The binding site on this bacterial SnoaL-like domain-containing protein poses a mixed chemical problem. Flexible arginines and lysines lie alongside acidic helix residues and a small hydrophobic patch, so an antibody must compensate for the water it strips from charged groups while also fitting the nonpolar surface.

Target sequence: MTDQTREPARAPEALAALFNRRANAGDVEGLVALYEPDAVLAAGRVVATGHAEIRTFYADLLARKSDFPAPETPPPLRNGALAMTFARLPNGAFSVEVAREQADGTWLWAIDQLKLAPPKS

Starting antibody Fv: VH: QITLKESGPTLVKPTQTLTLTCTFSGFSVTDPFIEVSWIRQPPGKALEWLALINYKGKTENNPSLKSRLTVTKDTSKNQVVLTMTNMDPVDTATYYCARPVTDLIIDYWGQGTLVTVSS VL: DIQMTQSPSSLSTSVGDRVTITCRASQGIDDELAWYQQKPGKAPKLLIYEGNELLSGVASRFSGSGSGTDFTFTISSLQPEDVATYFCQQYDDIPLTFGQGTKLEIK

Folding the sequences together gives this model.
């Protein structure tokens, strides 16, 4: 049995919808599969590098939270095989990601800065 | 199943050094992003965060108690140790070790141990 | 250090009543606030994080609101098992700081 049975992201804008669906399904491995093997995820004080650390982060998150509201997703900024993707949550939190086109034409996140808070005024 | 348990003396004399040990199971202090905190609660008063140590061995101490606190870990025993010097009766409190779930949101607490500082 | 001012310090009310507890931070902490329940002789139990996110398995009668400096914790209909002391905690910056607690009783 292979991981290729999961729907891949065929464009950078598909990543956020796949993330939201897999998060709401409790699918930790499906979330990890949205990232390059060497990807970096930052979330608050956490900096997770590579699939093993990203898996630990999402396993913990999904253990305490089961409802992930759909984000607003502004259009990505694309330059060839790289794209910046964005998501804004109803509470105002904002994420920025760098997505990269893979050799097979699918897209994965290489860098993810999750939940940027606005600067304190 | 994640558990934490504090152990050490329950009675300490003024000026003595307190040493408390947190023993935990269901995780390793070297697991990614693990932090273990020490927190105390004087009888009838607010909780006070004392210090933490993370999976890489980095420590942070409450500035108000900084020179009195040392936190170390023993990964082979799955333990974290708090040392607090120059104890005073105002330090009488229940001492907890605790583990954040993420980003300092604390969901795993030990049962606590009351330490009385008295002559 | 970020001071957390919680009110009231104690509250006595009836089963079925709505309970409201407030916390004020001495500076903006965005949504980085948690609410805990503590029963006598027990460690605190996390109920709410991010100001308004209910932890999995926590009863829906508990809720939180607010951002910035002013936060509110609500029990929509008090139950006998809700007798406890409730604390807020900010996790925006170290040192972590807690409200002084609100002792909730049933009259």
């Amino acid at each position: 049995m292979t991981d290729q049975t999961r729907e891949p992201a065929r464009a950078p804008e598909a990543l956020a919808a796949l993330f939201n669906r897999r998060a709401n399904a409790g699918d930790v491995e499906g979330l990890v599969a949205l990232y390059e093997p060497d990807a970096v995820l930052a979330a608050g004080r956490v900096v997770a590098t590579g699939h093993a650390e990203i898996r630990t982060f999402y396993a913990d998150l999904l253990a305490r939270k089961s409802d992930f509201p759909a984000p607003e997703t502004p259009p990505p900024l694309r330059n060839g095989a790289l794209a910046m993707t964005f998501a804004r949550l109803p509470n105002g939190a904002f994420s920025v990601e760098v997505a990269r086109e893979q050799a097979d034409g699918t897209w994965l996140w290489a860098i993810d800065q999750l939940k940027l808070a606005p600067p304190k005024s | 199943q994640i558990t934490l348990k504090e152990s050490g003396p329950t009675l300490v004399k003024p000026t003595q050094t307190l040493t408390l040990t947190c023993t935990f199971s269901g995780f390793s202090v070297t697991d990614p992003f693990i932090e273990v905190s020490w927190i105390r609660q004087p009888p009838g008063k607010a909780l006070e965060w004392l210090a933490l140590i993370n999976y890489k061995g980095k420590t942070e101490n409450n500035p108000s108690l900084k020179s009195r606190l040392t936190v170390t870990k023993d990964t082979s025993k799955n333990q974290v140790v708090l040392t607090m010097t120059n104890m005073d009766p105002v330090d009488t409190a229940t001492y907890y070790c605790a583990r954040p779930v993420t980003d300092l949101i604390i969901d795993y607490w030990g049962q606590g141990t009351l330490v009385t500082v008295s002559s | 250090d970020i001071q957390m001012t919680q009110s009231p310090s104690s509250l006595s009310t009836s089963v079925g009543d709505r309970v409201t507890i407030t916390c004020r931070a001495s500076q903006g902490i965005d949504d980085e606030l948690a609410w805990y329940q503590q029963k006598p002789g027990k460690a605190p139990k996390l109920l709410i994080y991010e100001g308004n996110e209910l932890l999995s398995g926590v009863a829906s009668r508990f809720s939180g609101s607010g951002s910035g400096t002013d936060f509110t914790f609500t029990i929509s209909s008090l139950q006998p098992e809700d007798v406890a002391t409730y604390f807020c905690q900010q996790y925006d910056d170290i040192p972590l700081t807690f409200g002084q607690g609100t002792k909730l009783e049933i009259k």

All structures and outcomes here are computed, and none has been checked by experiment. Numbering is sequential along each chain and follows no antibody scheme. Each mutant is compared with the parent, the best design so far.

## Mutant 1

Heavy-chain T102S removes a methyl group from a CDR-H3 threonine that hydrogen-bonds to target Arg64. The edit is predicted to be neutral and is not kept. Serine preserves the bond, suggesting that the hydroxyl suffices for this contact.

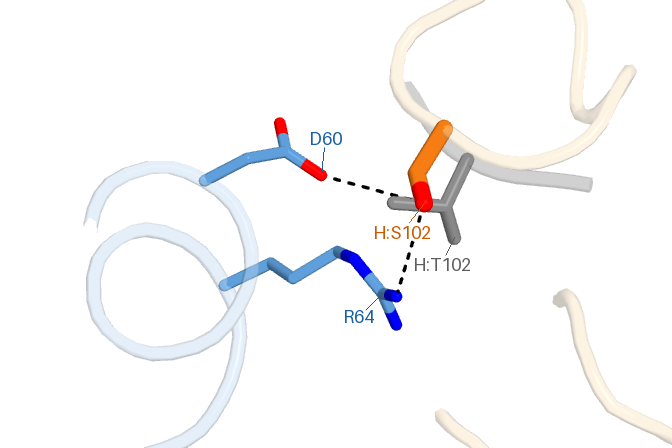
Heavy-chain T102S near target Asp60 and Arg64, with the old side chain gray, the new one orange and target residues blue. Only one of the repeated predictions is pictured each time, with dashes for its possible hydrogen bonds; the description keeps to bonds found in a majority of the models.

## Mutant 2

Heavy-chain F33Q accompanies light-chain I29D+D30R. In CDR-H1, Phe33 rests against target Val46, Val47, Ala48, Glu53 and Thr56; in CDR-L1, Asp30 touches target Lys120 and Ile29 has no stable contact. Predicted affinity falls, and the parent stays. No reliable pose emerges, but lost aromatic packing, arginine near a lysine, or a disturbed light-chain loop could each contribute.

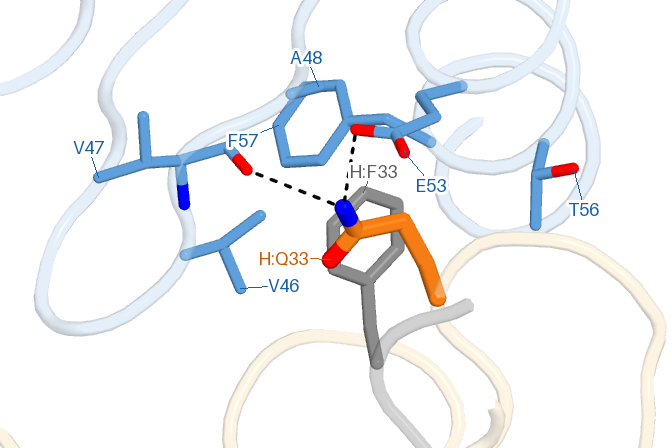
Heavy-chain F33Q with target Val46, Val47, Ala48, Glu53 and Thr56.

## Mutant 3

Heavy-chain V29L+D31G+T102M changes two CDR-H1 residues without persistent contacts and the threonine bonded to target Arg64. Predicted binding is essentially unchanged, so the edits are dropped. Heavy-chain Met102 lies against target Val46, Phe57 and Asp60, perhaps offsetting the lost hydrogen bond with packing.

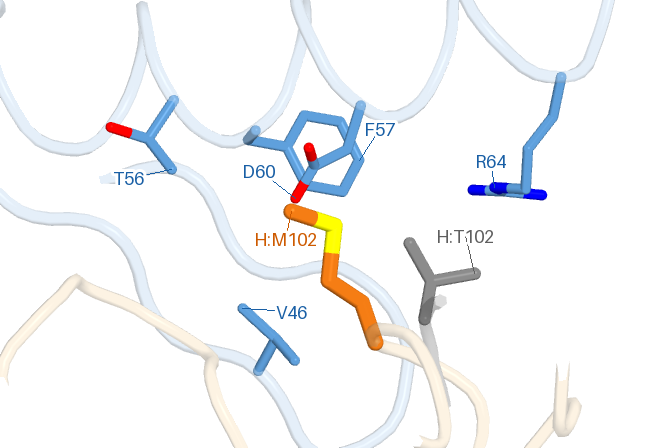
Heavy-chain T102M with target Val46, Phe57, Asp60 and Arg64.

## Mutant 4

Heavy-chain F33H+T102D+L104D replaces the ring on the target's hydrophobic strand, the hydroxyl bonded to target Arg64 and the leucine against target Arg45. The mutant underperforms in silico and is discarded. Its placement is too uncertain to assign contacts. As in mutant 2, a more polar residue at heavy-chain position 33 may suit the strand poorly, although neither mutant isolates that edit.

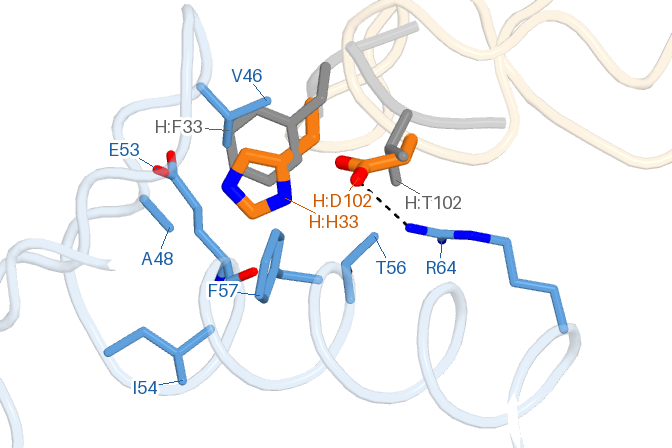
Heavy-chain F33H+T102D with target Val46, Ala48, Glu53, Phe57 and Arg64.

## Mutant 5

Heavy-chain L104E joins light-chain G28Y+D92E. Heavy-chain Leu104 contacts target Arg45, while light-chain Gly28 grazes target Lys120 and light-chain Asp92 forms a salt bridge with it. Predicted affinity holds level, and the parent is retained.

In a shifted pose, heavy-chain Glu104 pairs with the charge of target Arg45 and hydrogen-bonds to its backbone. Light-chain Tyr28 meets target Pro118, but light-chain Glu92 lacks the lysine bridge. Further salt bridges form elsewhere, so the contacts alone do not explain the lack of gain.

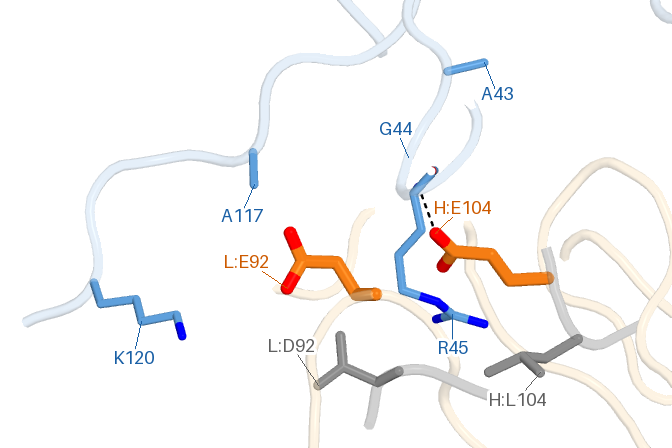
Heavy-chain L104E and light-chain D92E with target Arg45, Ala117 and Lys120.

## Mutant 6

Light-chain D30W replaces the CDR-L1 aspartate that touches target Lys120. Predicted binding is stronger, and this mutant becomes the parent. The tryptophan spreads across target Ala93, Lys115, Leu116, Ala117 and Pro118. Its broad ring probably buries nonpolar surface that aspartate cannot cover.

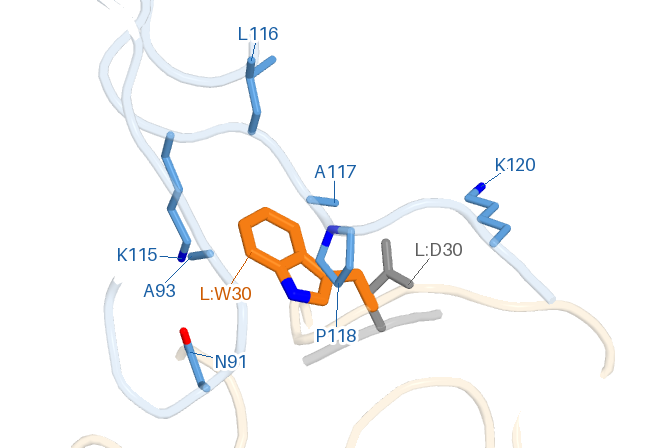
Light-chain D30W with target Ala93, Lys115, Leu116, Ala117, Pro118 and Lys120.

## Mutant 7

Heavy-chain E35A is combined with light-chain E32Y+D93E. Of the old residues, only heavy-chain Glu35 has a stable contact, a salt bridge to target Arg45. The combination is expected to enhance affinity and is carried forward.

Heavy-chain Ala35 makes no lasting contact, while light-chain Tyr32 lies against target Arg45 and light-chain Glu93 brushes it. Aromatic packing on arginine may help compensate for the lost bridge, as may a new backbone hydrogen bond from heavy-chain Asp103 to the same arginine. No single edit can be credited.

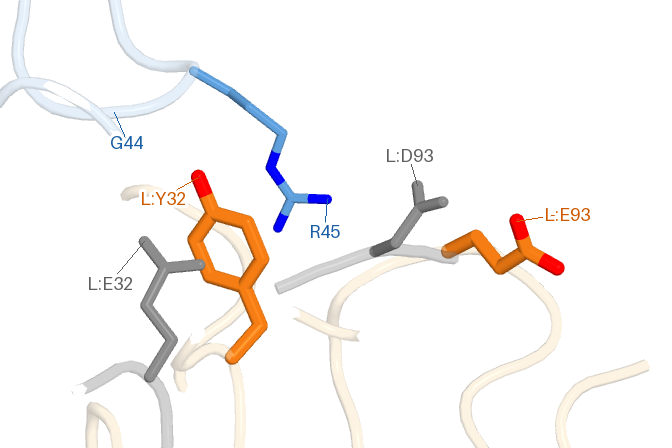
Light-chain E32Y+D93E with target Gly44 and Arg45.

## Mutant 8

This mutant carries heavy-chain V101H+D103W and light-chain D31Y+Y49Q. Heavy-chain Val101 touches target Asp60, and heavy-chain Asp103 holds target Arg45 through a salt bridge and a backbone hydrogen bond. Light-chain Asp31 pairs with target Lys115, and framework Tyr49 of that chain rests on target Arg64.

Predicted affinity falls sharply, leaving the parent in place. There is no dependable pose to inspect, but replacing two charge-paired aspartates with bulky rings is a plausible cause.

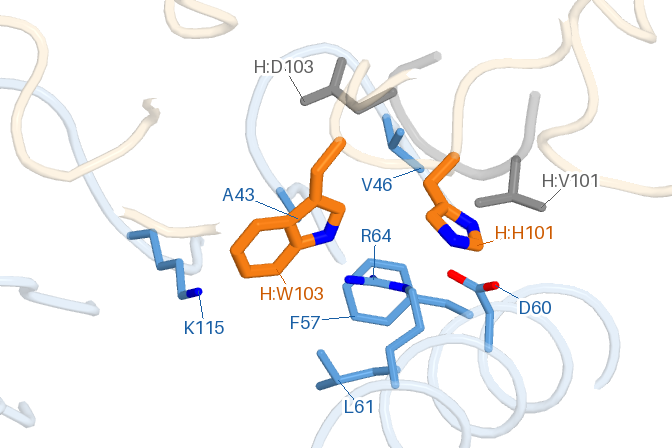
Heavy-chain V101H+D103W with target Val46, Phe57, Asp60 and Arg64.

## Mutant 9

Heavy-chain A35G+T102S and light-chain W30G all shrink side chains. Heavy-chain Ala35 has no stable contact, and heavy-chain Thr102 now touches target Phe57 and hydrogen-bonds to target Asp60. Light-chain Trp30 now covers target Pro118, Pro119 and Lys120. The mutant outperforms the parent in silico and replaces it.

Heavy-chain Ser102 and light-chain Gly30 only skim the target, and heavy-chain Gly35 stays clear. However, heavy-chain Asp103 gains a hydrogen bond to the backbone of target Arg45, and light-chain Asp31 reaches target Pro118. Smaller residues may let their neighbours settle, though the contacts explain the result only partly.

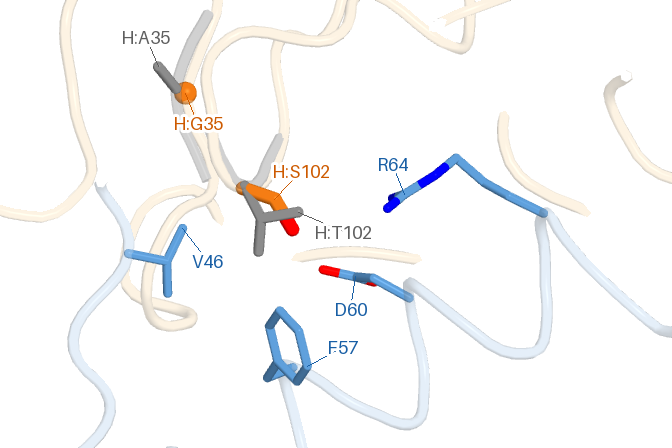
Heavy-chain A35G+T102S with target Val46, Phe57, Asp60 and Arg64.

## Mutant 10

Heavy-chain D103Y+L104E comes with light-chain Y49W. Heavy-chain Asp103 binds both the side chain and backbone of target Arg45, which heavy-chain Leu104 only grazes; light-chain Tyr49 contacts target Arg64. Predicted binding is much weaker, and the edits are rejected.

Heavy-chain Tyr103 lies on target Ala43 and Phe57, and light-chain Trp49 on target Leu61 and Arg64. Heavy-chain Glu104 forms a salt bridge with target Arg45, but light-chain Tyr32 loses that arginine. A replacement charge apparently cannot stand in for the aspartate's hydrogen-bond network.

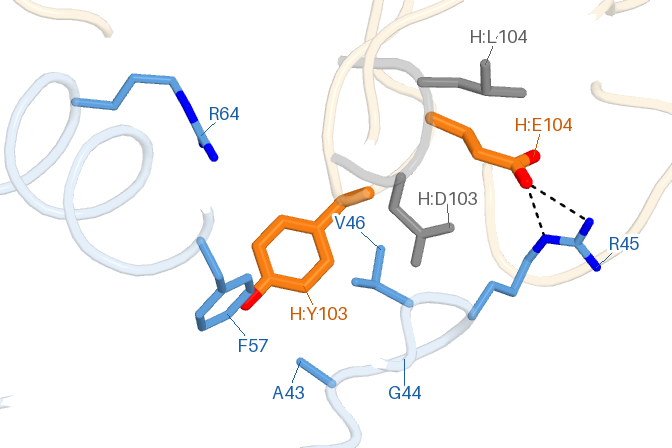
Heavy-chain D103Y+L104E with target Ala43, Arg45, Val46 and Phe57.

## Mutant 11

Heavy-chain P32S alters a CDR-H1 proline seated against target helix residues Glu53 and Thr56. The edit is predicted to be strongly deleterious and is not adopted. Serine makes no stable contact, heavy-chain Phe33 loses target Val47, and heavy-chain Asp103 loses its backbone-mediated bonds with target Arg45. Proline probably supplies both packing and a loop rigidity that positions other contacts.

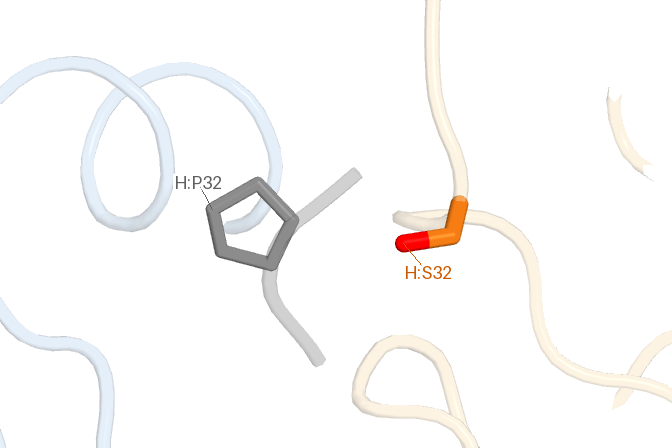
Heavy-chain P32S, with the old binder laid onto the new pose and no target residue close enough to draw.

## Mutant 12

Heavy-chain T59K is paired with light-chain Y32K+L55Y. Heavy-chain Thr59 has no persistent contact, light-chain Tyr32 touches target Arg45 and Pro118, and light-chain Leu55 touches target Arg64. Predicted affinity drops steeply, so the parent stands.

Neither lysine engages the target, while light-chain Tyr55 keeps the contact with target Arg64. Heavy-chain Asp103 loses its salt bridge, packing and a backbone bond with target Arg45. Exchanging a ring for a positive charge beside this arginine may unsettle the surrounding network.

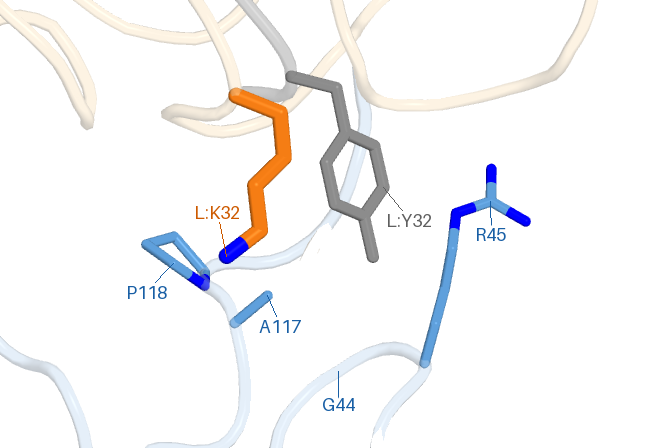
Light-chain Y32K with target Gly44, Arg45, Ala117 and Pro118.

## Mutant 13

Heavy-chain G35A+P100L+L104F accompanies light-chain L96F. Heavy-chain Leu104 brushes target Arg45, and the other three residues lack stable contacts. The set is predicted to be beneficial and becomes the parent.

Heavy-chain Phe104 packs against target Arg45, and heavy-chain Ser102 gains a hydrogen bond to target Arg64. The ring may offer a cation–π interaction, but the other edits, still without direct contacts, could contribute by shaping the loops.

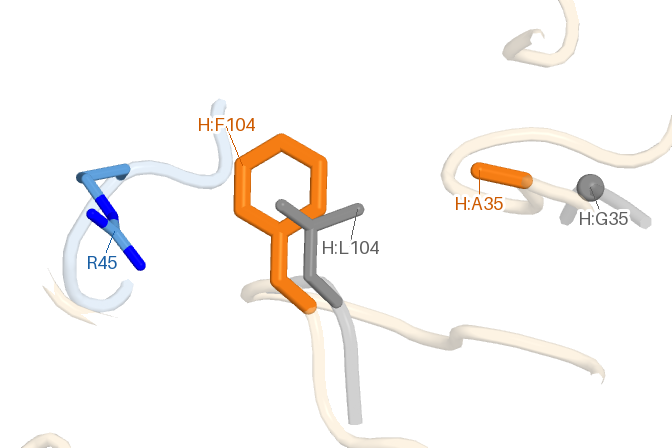
Heavy-chain G35A+L104F with target Arg45.

## Mutant 14

Heavy-chain I34M changes a CDR-H1 residue with no lasting target contact. Predicted affinity is about the same, and the edit is left out. Methionine just reaches target Asp60, probably burying too little surface to matter.

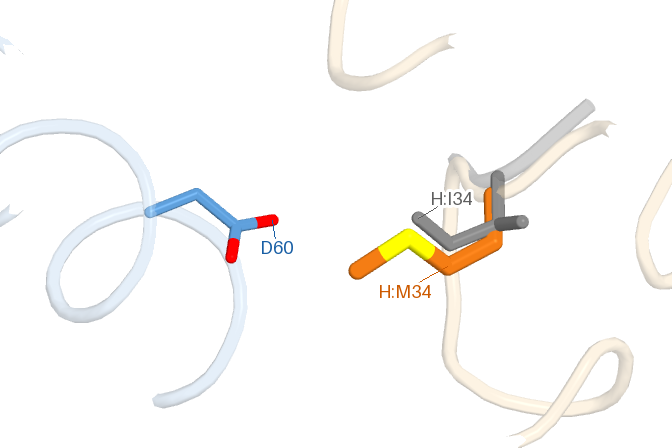
Heavy-chain I34M with target Asp60.

## The resulting design

Mutant 13 is the best design overall, with much stronger predicted binding than the start and a moderately confident modelled interface. It carries heavy-chain E35A+P100L+T102S+L104F and light-chain D30G+E32Y+D93E+L96F.

Final sequence: VH: QITLKESGPTLVKPTQTLTLTCTFSGFSVTDPFIAVSWIRQPPGKALEWLALINYKGKTENNPSLKSRLTVTKDTSKNQVVLTMTNMDPVDTATYYCARLVSDFIIDYWGQGTLVTVSS VL: DIQMTQSPSSLSTSVGDRVTITCRASQGIGDYLAWYQQKPGKAPKLLIYEGNELLSGVASRFSGSGSGTDFTFTISSLQPEDVATYFCQQYDEIPFTFGQGTKLEIK

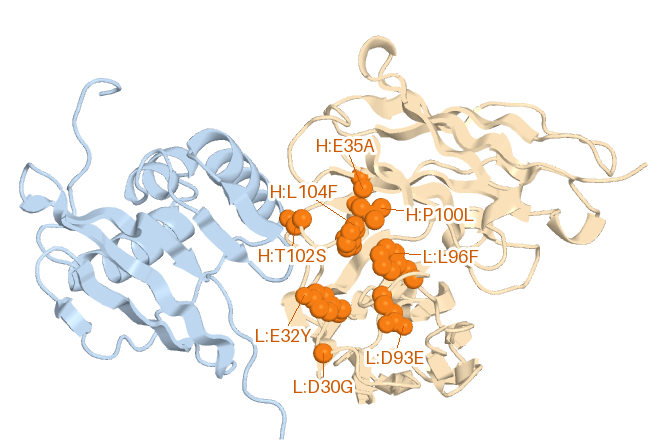
The final complex, with the target pale blue, the binder pale orange and side chains that differ from the start as orange spheres.

The predictions favor surrounding target Arg45 with a hydrogen-bonded aspartate at heavy-chain position 103 and aromatic rings at heavy-chain 104 and light-chain 32, supported by backbone bonds from light-chain Tyr91 and Asp92. They also favor rigid heavy-chain Pro32 against the target helix and aromatic heavy-chain Phe33 over the hydrophobic strand.

Target Arg64 takes a hydrogen bond from heavy-chain Ser102, a backbone bond from light-chain Ser56, and packing from heavy-chain Ile105 and light-chain Tyr49 and Leu55. Acids meet the lysines: light-chain Asp31 and Glu50 pair with target Lys115, and light-chain Glu53 with target Lys65. Light-chain position 30 appears more permissive, since tryptophan helps alone yet glycine appears in a better combination.

The clearest edit to avoid is heavy-chain P32S. With less certainty, because the edits come in groups, the predictions also disfavor polar residues at heavy-chain 33, bulky rings in place of heavy-chain Asp103, and a positive charge at light-chain 32.